# An antibody Fv against a streptococcal bacteriocin

The surface covered by the starting antibody consisted of an exposed loop, the strand that follows it, and a patch near the N-terminus of the target, a lactococcin 972 family bacteriocin from Streptococcus. All structures and binding effects here were computed, not measured, and may be mistaken.

Target sequence: MEVHGITVLAGQTFSYSNYHHATRFHGSAIKYNTKVVSSANASKGDWANSSYSIFPPTRLSYYWNYGN

Starting Fv, the first lead: VH: QVQLVQSGAEVKKPGASVKVSCKASGYTFTYGYIHWVRQAPGQGLEWMGTIQTDYGYPNYAQKFQGRVSMTRDTSTSTVYMELSSLRYEDTAVYYCARERVVYDGRGVYPDAHTLDYWGQGTLVTVSS VL: QSVLTQPASVSGSPGQSITISCTGTSSDVGYYDYFSWYQQHPGKAPKLMIYENSKRPSGVSSRFSGSKSGNTASLTISGLQAEDEADYYCFSEVSSTTSVFGGGTKLTVL

This is the structural model for those sequences.
Amino acid sequence: MEVHGITVLAGQTFSYSNYHHATRFHGSAIKYNTKVVSSANASKGDWANSSYSIFPPTRLSYYWNYGN
Amino acid sequence: QVQLVQSGAEVKKPGASVKVSCKASGYTFTYGYIHWVRQAPGQGLEWMGTIQTDYGYPNYAQKFQGRVSMTRDTSTSTVYMELSSLRYEDTAVYYCARERVVYDGRGVYPDAHTLDYWGQGTLVTVSS
Amino acid sequence: QSVLTQPASVSGSPGQSITISCTGTSSDVGYYDYFSWYQQHPGKAPKLMIYENSKRPSGVSSRFSGSKSGNTASLTISGLQAEDEADYYCFSEVSSTTSVFGGGTKLTVL
């Protein structure tokens, strides 16, 4: 299950990329202008949550993957 | 099928404002960009700016800074372009166009140099 | 604004090949990397013909091909047909926040 977007917390703008996989090791990432600016890994059953504070929140790409 | 449907033709006086709508369907509206492009009679295409539909942050061509406002409504999947202090030279057909979005099963990312679907255009005539 | 320069007009006879150029005025790395091309018939919205310099969308004839060398993109139309008579525009990013169209090229099929 993947979710991505933009939110405002305490007056700051964040992008997020969150990914859950019940049975596999997995990860999520955010790119800005082709560069990975945030990533996270998680064990099966946990959320891999990436976030990145940027303003303006433009030209963002969201990625997720699972492993063996 | 992706579709962009624009509001109808408008006639305005110099000094007035116009607001053109563009309703999107057939794709995930809350990720990506909509571009606004105009074309004066007998002239080429002129890029006016973009709006990111998730957050609603716009980028404007410098020529239109201070006169243009681009907004979106995620509940209706609609973007708006408002041009103020209209002049005779603002007479043009105004287009919205979708920036291509790539979904590859393990990511989603925009393709900033590709406008893959276009609205039908909205004629705005500025005359006294 | 940055300028993408196209010839104002080109012409060719049915069955011939023609090439339309589009040259950016900036040599900065990271911009003018990717061009797209649009065909516009009178009274119609533009139609995407080429993206990512050389890729064709589904439904676009293989007679249309694209290439890029440095800051110059090229659109080539082979086997010219009467319906190819239209205006053609290139489009590219010229900064992280700004894109521009070329001035347009009127293709006449004689």
């Amino acid at each position: 299950m993947e979710v991505h977007g933009i939110t405002v917390l305490a007056g700051q703008t964040f992008s997020y990329s969150n990914y859950h996989h019940a049975t596999r090791f997995h990860g999520s990432a955010i790119k800005y202008n082709t560069k990975v600016v945030s990533s996270a890994n998680a064990s099966k059953g946990d959320w891999a949550n990436s976030s990145y504070s940027i303003f303006p929140p433009t030209r963002l790409s969201y990625y997720w993957n699972y492993g063996n | 099928q992706v579709q962009l449907v624009q509001s109808g033709a408008e006639v305005k006086k110099p000094g007035a404002s116009v607001k053109v709508s563009c309703k999107a369907s057939g794709y995930t509206f809350t990720y990506g960009y909509i571009h606004w492009v105009r074309q004066a009679p007998g002239q080429g295409l002129e890029w006016m700016g973009t709006i990111q539909t998730d957050y609603g942050y716009p980028n404007y061509a410098q020529k239109f800074q201070g006169r243009v406002s681009m907004t979106r409504d995620t509940s209706t999947s609609t973007v708006y372009m408002e041009l103020s202090s209209l002049r005779y030279e603002d007479t043009a057909v105004y287009y919205c166009a979708r920036e291509r979005v790539v979904y590859d099963g393990r990511g989603v990312y925009p393709d900033a140099h590709t406008l893959d679907y276009w609205g039908q255009g909205t004629l705005v005539t500025v005359s006294s | 604004q940055s300028v993408l320069t196209q010839p104002a007009s080109v012409s060719g006879s049915p069955g011939q090949s023609i090439t339309i150029s589009c040259t950016g005025t900036s040599s900065d790395v990271g911009y003018y990397d990717y061009f797209s091309w649009y065909q516009q018939h009178p009274g119609k919205a533009p139609k995407l013909m080429i993206y990512e310099n050389s890729k064709r969308p589904s439904g676009v004839s293989s007679r249309f091909s694209g290439s890029k060398s440095g800051n110059t993109a090229s659109l080539t139309i082979s086997g010219l047909q009467a319906e190819d008579e239209a205006d053609y525009y290139c489009f590219s990013e010229v900064s992280s926040t700004t894109s521009v169209f070329g001035g347009g090229t009127k293709l006449t099929v004689l």

Numbering runs sequentially along each chain, without an antibody numbering scheme. Heavy CDR-H2 lay against the target's F55 to T58 loop and I6, while CDR-H3 reached R59 and followed the target strand to W64.

## CDR-H3 along the target strand

The first mutant combined E to H at heavy position 99 with G to R at heavy position 107. E99 had formed a salt bridge with target R59, and G107 had grazed target Y62, Y63 and W64. Predicted binding was reduced, and the antibody could not be placed reliably. Losing the charge pair or crowding the strand could each have been responsible.

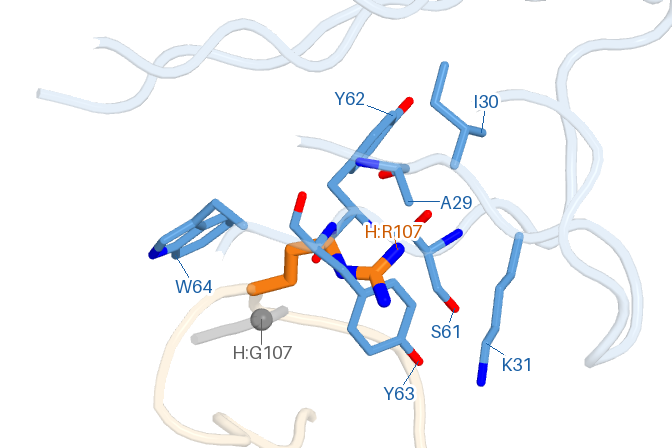
G to R at heavy position 107 is overlaid on the lead's pose near target Y62, Y63 and W64, with the old side chain gray, the new one orange and the target blue. Only one of the repeated predictions is pictured each time, with dashes for its possible hydrogen bonds; only those that persist from model to model count as bonds in the text.

Next came R to F at heavy position 106, P to L at heavy position 110 and S to T at light position 96. R106 had hydrogen-bonded to the target's W64 backbone and N65, and rested against N65 and Y66. P110 had brushed target R59 to S61, and S96 had brushed R59. Together the mutations reduced predicted binding and left the pose uncertain. Phenylalanine lacks arginine's polar tip, but no single mutation could be blamed.

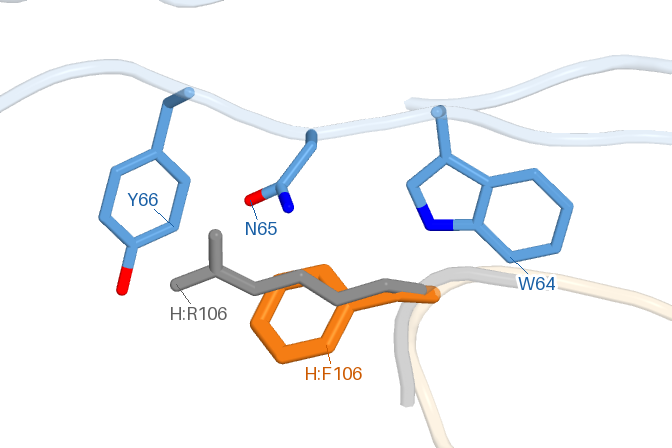
R to F at heavy position 106 is shown beside target W64, N65 and Y66.

G to E at heavy position 107 then changed only the glycine skimming target Y62 to W64. Predicted binding fell, with no dependable pose. Since both charges had now fared poorly here, space or backbone flexibility probably mattered more than charge.

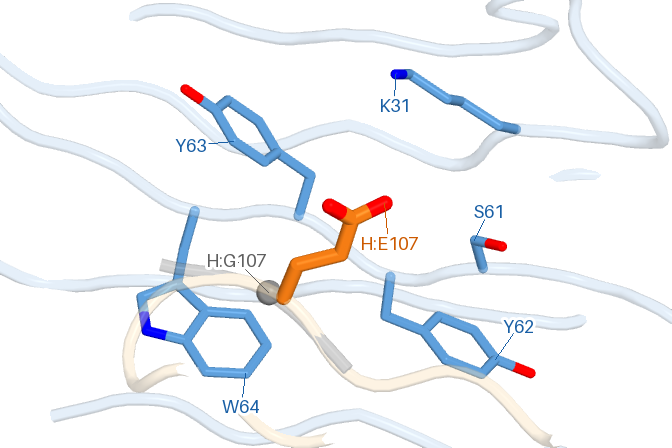
G to E at heavy position 107 is shown with target K31 and S61 to W64.

## CDR-H2 and CDR-L3 around the target loop

Q to R at heavy position 52 replaced a hydrogen-bond partner of the target's P57 backbone. The result was reduced predicted binding, and no clear binding mode emerged. The longer, charged side chain may not have suited these surroundings.

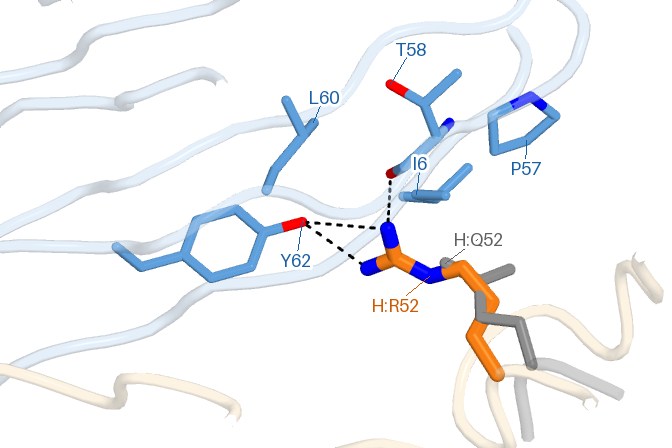
Q to R at heavy position 52 is shown among target I6, P57, L60 and Y62.

Another mutant joined Q to R at heavy position 52 with P to S at heavy position 58 and S to T at light position 96. Q52 had bonded to target P57, P58 had made no lasting contact, and S96 had only skimmed target R59. Predicted binding improved, and all three mutations entered the current lead.

In a shifted pose, R52 kept the P57 bond, hydrogen-bonded to target Y62 and lay against I6. S58 lightly touched target P56 and T58, while T96 leaned on target Y32 and used its backbone to bond with Y32 and R59. Heavy Y55 gained a bond to the target's I6 backbone, and heavy Y31 let go of L60 and Y62. Arginine thus appeared to need its accompanying mutations, perhaps because removing proline let CDR-H2 adjust.

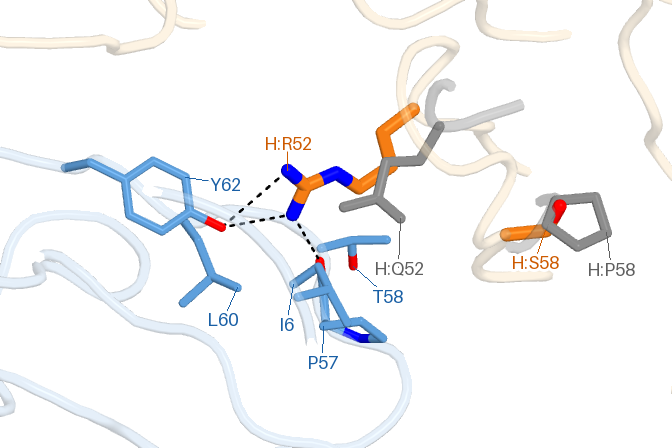
Q to R at heavy position 52 and P to S at heavy position 58 are shown with target I6, P57, T58 and Y62.

## The edges of the interface

G to S at heavy position 105 was paired with T to I at light position 97. The G105 backbone had hydrogen-bonded to target W64, and T97 had made glancing contact with target Y32 and R59. This pair improved predicted binding and was carried forward.

S105 preserved the W64 bond, and I97 settled against Y32, plausibly because a larger hydrophobic side chain suits an aromatic ring. Light E93 and T96 gained contacts with target N33, although T96 lost its Y32 bond and heavy Y103 left target E2 and W64. This mutant alone could not divide the credit.

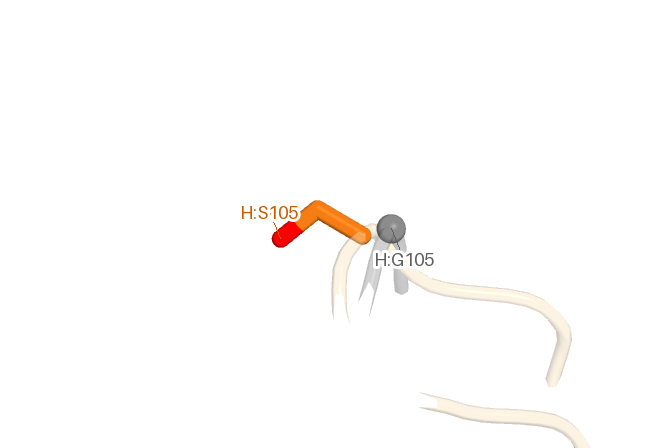
G to S at heavy position 105 is shown, with no target residue near enough to draw.

## The contacts with target P57 to R59

R to T at heavy position 52 removed the side chain bonded to target Y62 and the P57 backbone. Predicted binding dropped sharply. T52 rested against target T58 instead, and light-chain contacts with target N33 were lost. Threonine was probably too short to span arginine's partners.

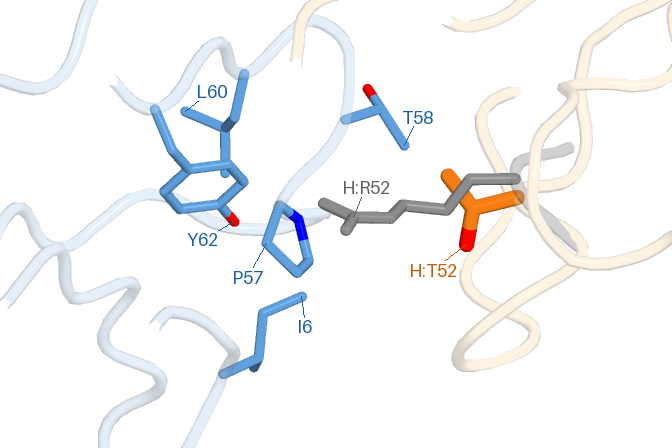
R to T at heavy position 52 is shown with target P57, T58 and Y62.

Y to W at heavy position 33, in CDR-H1, enlarged a residue that lay against target T58 and hydrogen-bonded to the R59 backbone. A large reduction in predicted binding followed. W33 touched both residues but made no such bond, and light T96 lost its bond to target N33. Extra aromatic surface apparently could not replace a well-placed hydroxyl.

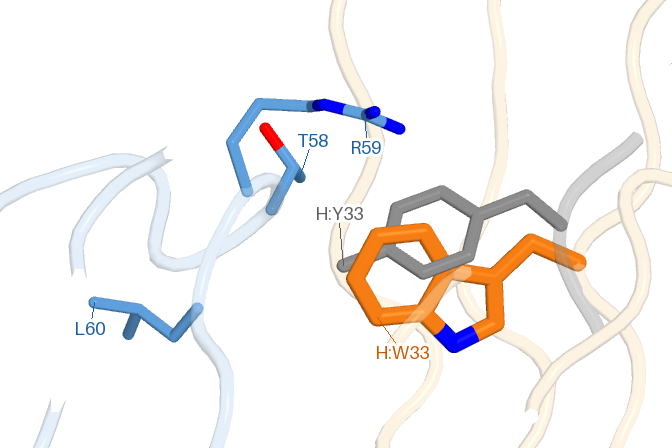
Y to W at heavy position 33 is shown beside target T58, R59 and L60.

Y to A at heavy position 33 came with H to G at heavy position 113. Y33 had held target T58 and R59, and H113 had also pressed against R59. Predicted binding was greatly reduced, and the pose became unreliable. Stripping both rings probably left the target loop unsupported, though their shares were not separated.

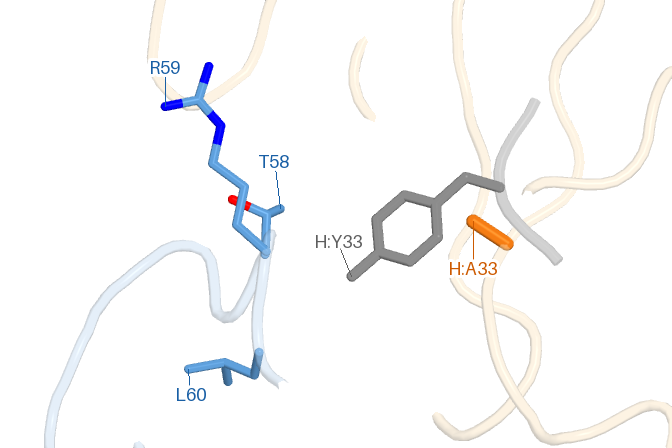
Y to A at heavy position 33 is shown beside target T58, R59 and L60.

E to Y at heavy position 99 altered the salt-bridge partner of target R59. This mutant also had much weaker predicted binding and no trustworthy placement. Neither tyrosine nor the earlier histidine supplied a negative charge, suggesting that R59 needed a carboxylate here.

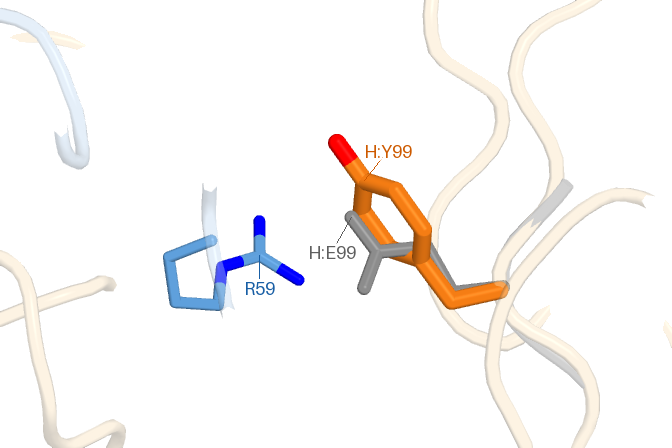
E to Y at heavy position 99 is overlaid on the lead's pose beside target R59.

P to L at heavy position 110 returned on its own, at a proline that now lay against target R59. Predicted binding improved, and this mutant became the current lead. L110 kept the R59 contact and added a backbone hydrogen bond to target S61. Unlike proline, leucine has a backbone NH to donate, a likely explanation. Heavy Y103 regained target E2 and W64, and light Y34 met target T34, while heavy R106 released N65 and light T96 lost its N33 bond. The earlier mutant containing L110 had carried other mutations on a different lead.

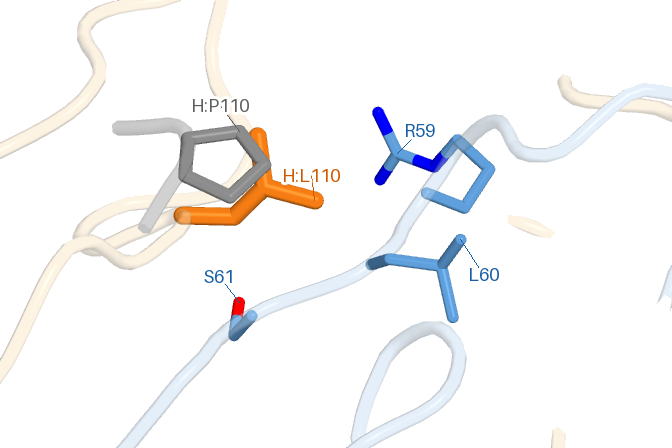
P to L at heavy position 110 is shown with target R59, L60 and S61.

## The CDR-H2 and CDR-H3 loops

R to H at heavy position 52 was tested with R to E at heavy position 100. R52 had bonded to target P57 and Y62, whereas R100 had no persistent target contact. Predicted binding fell steeply, without a well-defined pose. Histidine may have lacked the reach, or the charge reversal may have disturbed CDR-H3.

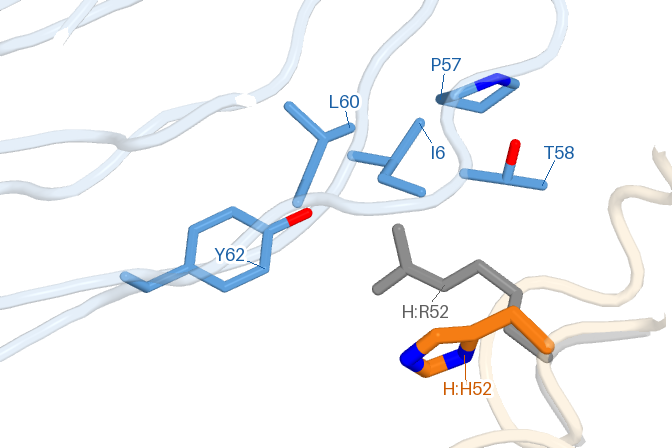
R to H at heavy position 52 is overlaid on the lead's pose near target P57 and Y62.

S to P at heavy position 58 restored the starting residue where serine only brushed target P56 and T58. The reduction in predicted binding was large, and the pose was indeterminate. Such faint contacts could hardly explain this. Proline may have restricted the backbone shape needed by R52, consistent with the result for arginine alone.

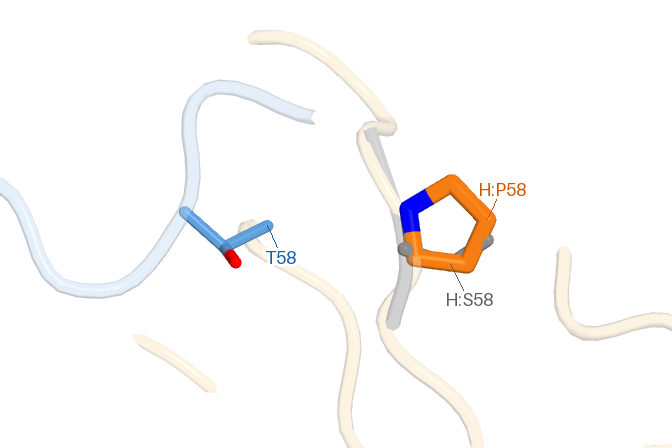
S to P at heavy position 58 is overlaid on the lead's pose beside target T58.

S to G at heavy position 105 reverted a residue whose backbone bonded to target W64. Predicted binding was strongly reduced. That bond survived, but the pose moved: heavy Y33 lost target T58 and R59, and heavy R52 lost its P57 bond, while Y33 bonded to P57 instead. Local contacts did not explain the effect, so serine may have acted by steadying CDR-H3.

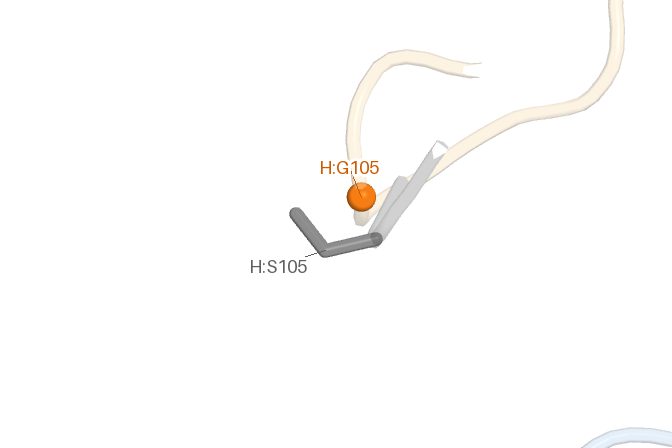
S to G at heavy position 105 is shown, with no target residue within drawing range.

A further mutant combined R to S at heavy position 52, S to T at heavy position 58 and S to G at heavy position 105. The old residues had, respectively, bonded to target P57 and Y62, grazed P56 and T58, and bonded to W64. Predicted binding declined severely, and no convincing pose remained. Shortening residue 52 and restoring G105 had each been costly before, so the effect of threonine at 58 remained unknown.

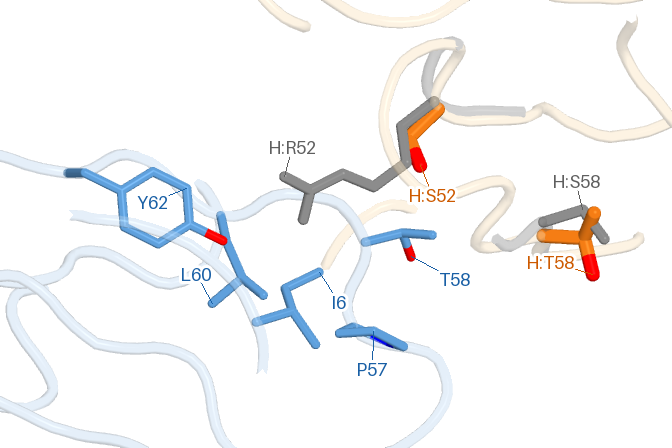
R to S at heavy position 52 and S to T at heavy position 58 are overlaid on the lead's pose near target P57, T58 and Y62.

## The whole interface

The best design was the lead that acquired heavy L110, also carrying heavy R52, S58 and S105 and light T96 and I97. Its predicted binding was greatly improved over the start, with a confidently modelled interface.

Final Fv: VH: QVQLVQSGAEVKKPGASVKVSCKASGYTFTYGYIHWVRQAPGQGLEWMGTIRTDYGYSNYAQKFQGRVSMTRDTSTSTVYMELSSLRYEDTAVYYCARERVVYDSRGVYLDAHTLDYWGQGTLVTVSS VL: QSVLTQPASVSGSPGQSITISCTGTSSDVGYYDYFSWYQQHPGKAPKLMIYENSKRPSGVSSRFSGSKSGNTASLTISGLQAEDEADYYCFSEVSTITSVFGGGTKLTVL

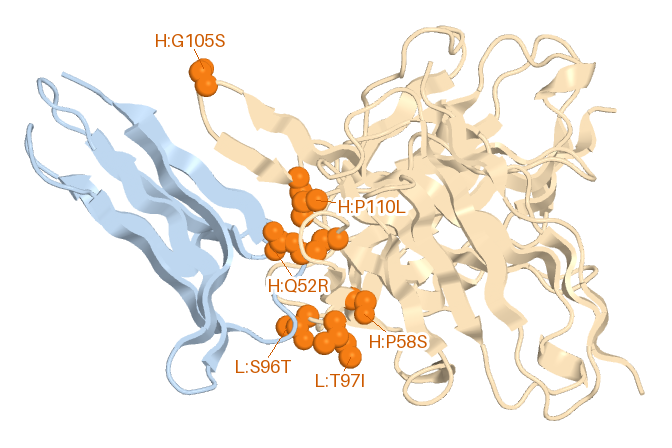
The final complex is shown with the target pale blue, the binder pale orange and the side chains that differ from the start as orange spheres.

The predictions favored surrounding target R59 with carboxylates from heavy E99 and light E93, supported by heavy H113 and a tyrosine at heavy 33 bonding to its backbone. Along target S61 to W64, they favored backbone hydrogen bonds from heavy 105, 106, 108 and 110, with serine at 105, glycine at 107 and leucine at 110. Target P57 and Y62 suited arginine at heavy 52 when accompanied by serine at 58. Heavy Y55 and Y57 covered the hydrophobic patch around target I6 and F55, while the light chain met target Y32 to K35, including a salt bridge from light D33 to K35.

On the heavy chain, the predictions argued against removing the acid at 99, replacing tyrosine at 33, shortening arginine at 52, placing a large charged residue at 107, or restoring proline at 58 or 110 or glycine at 105.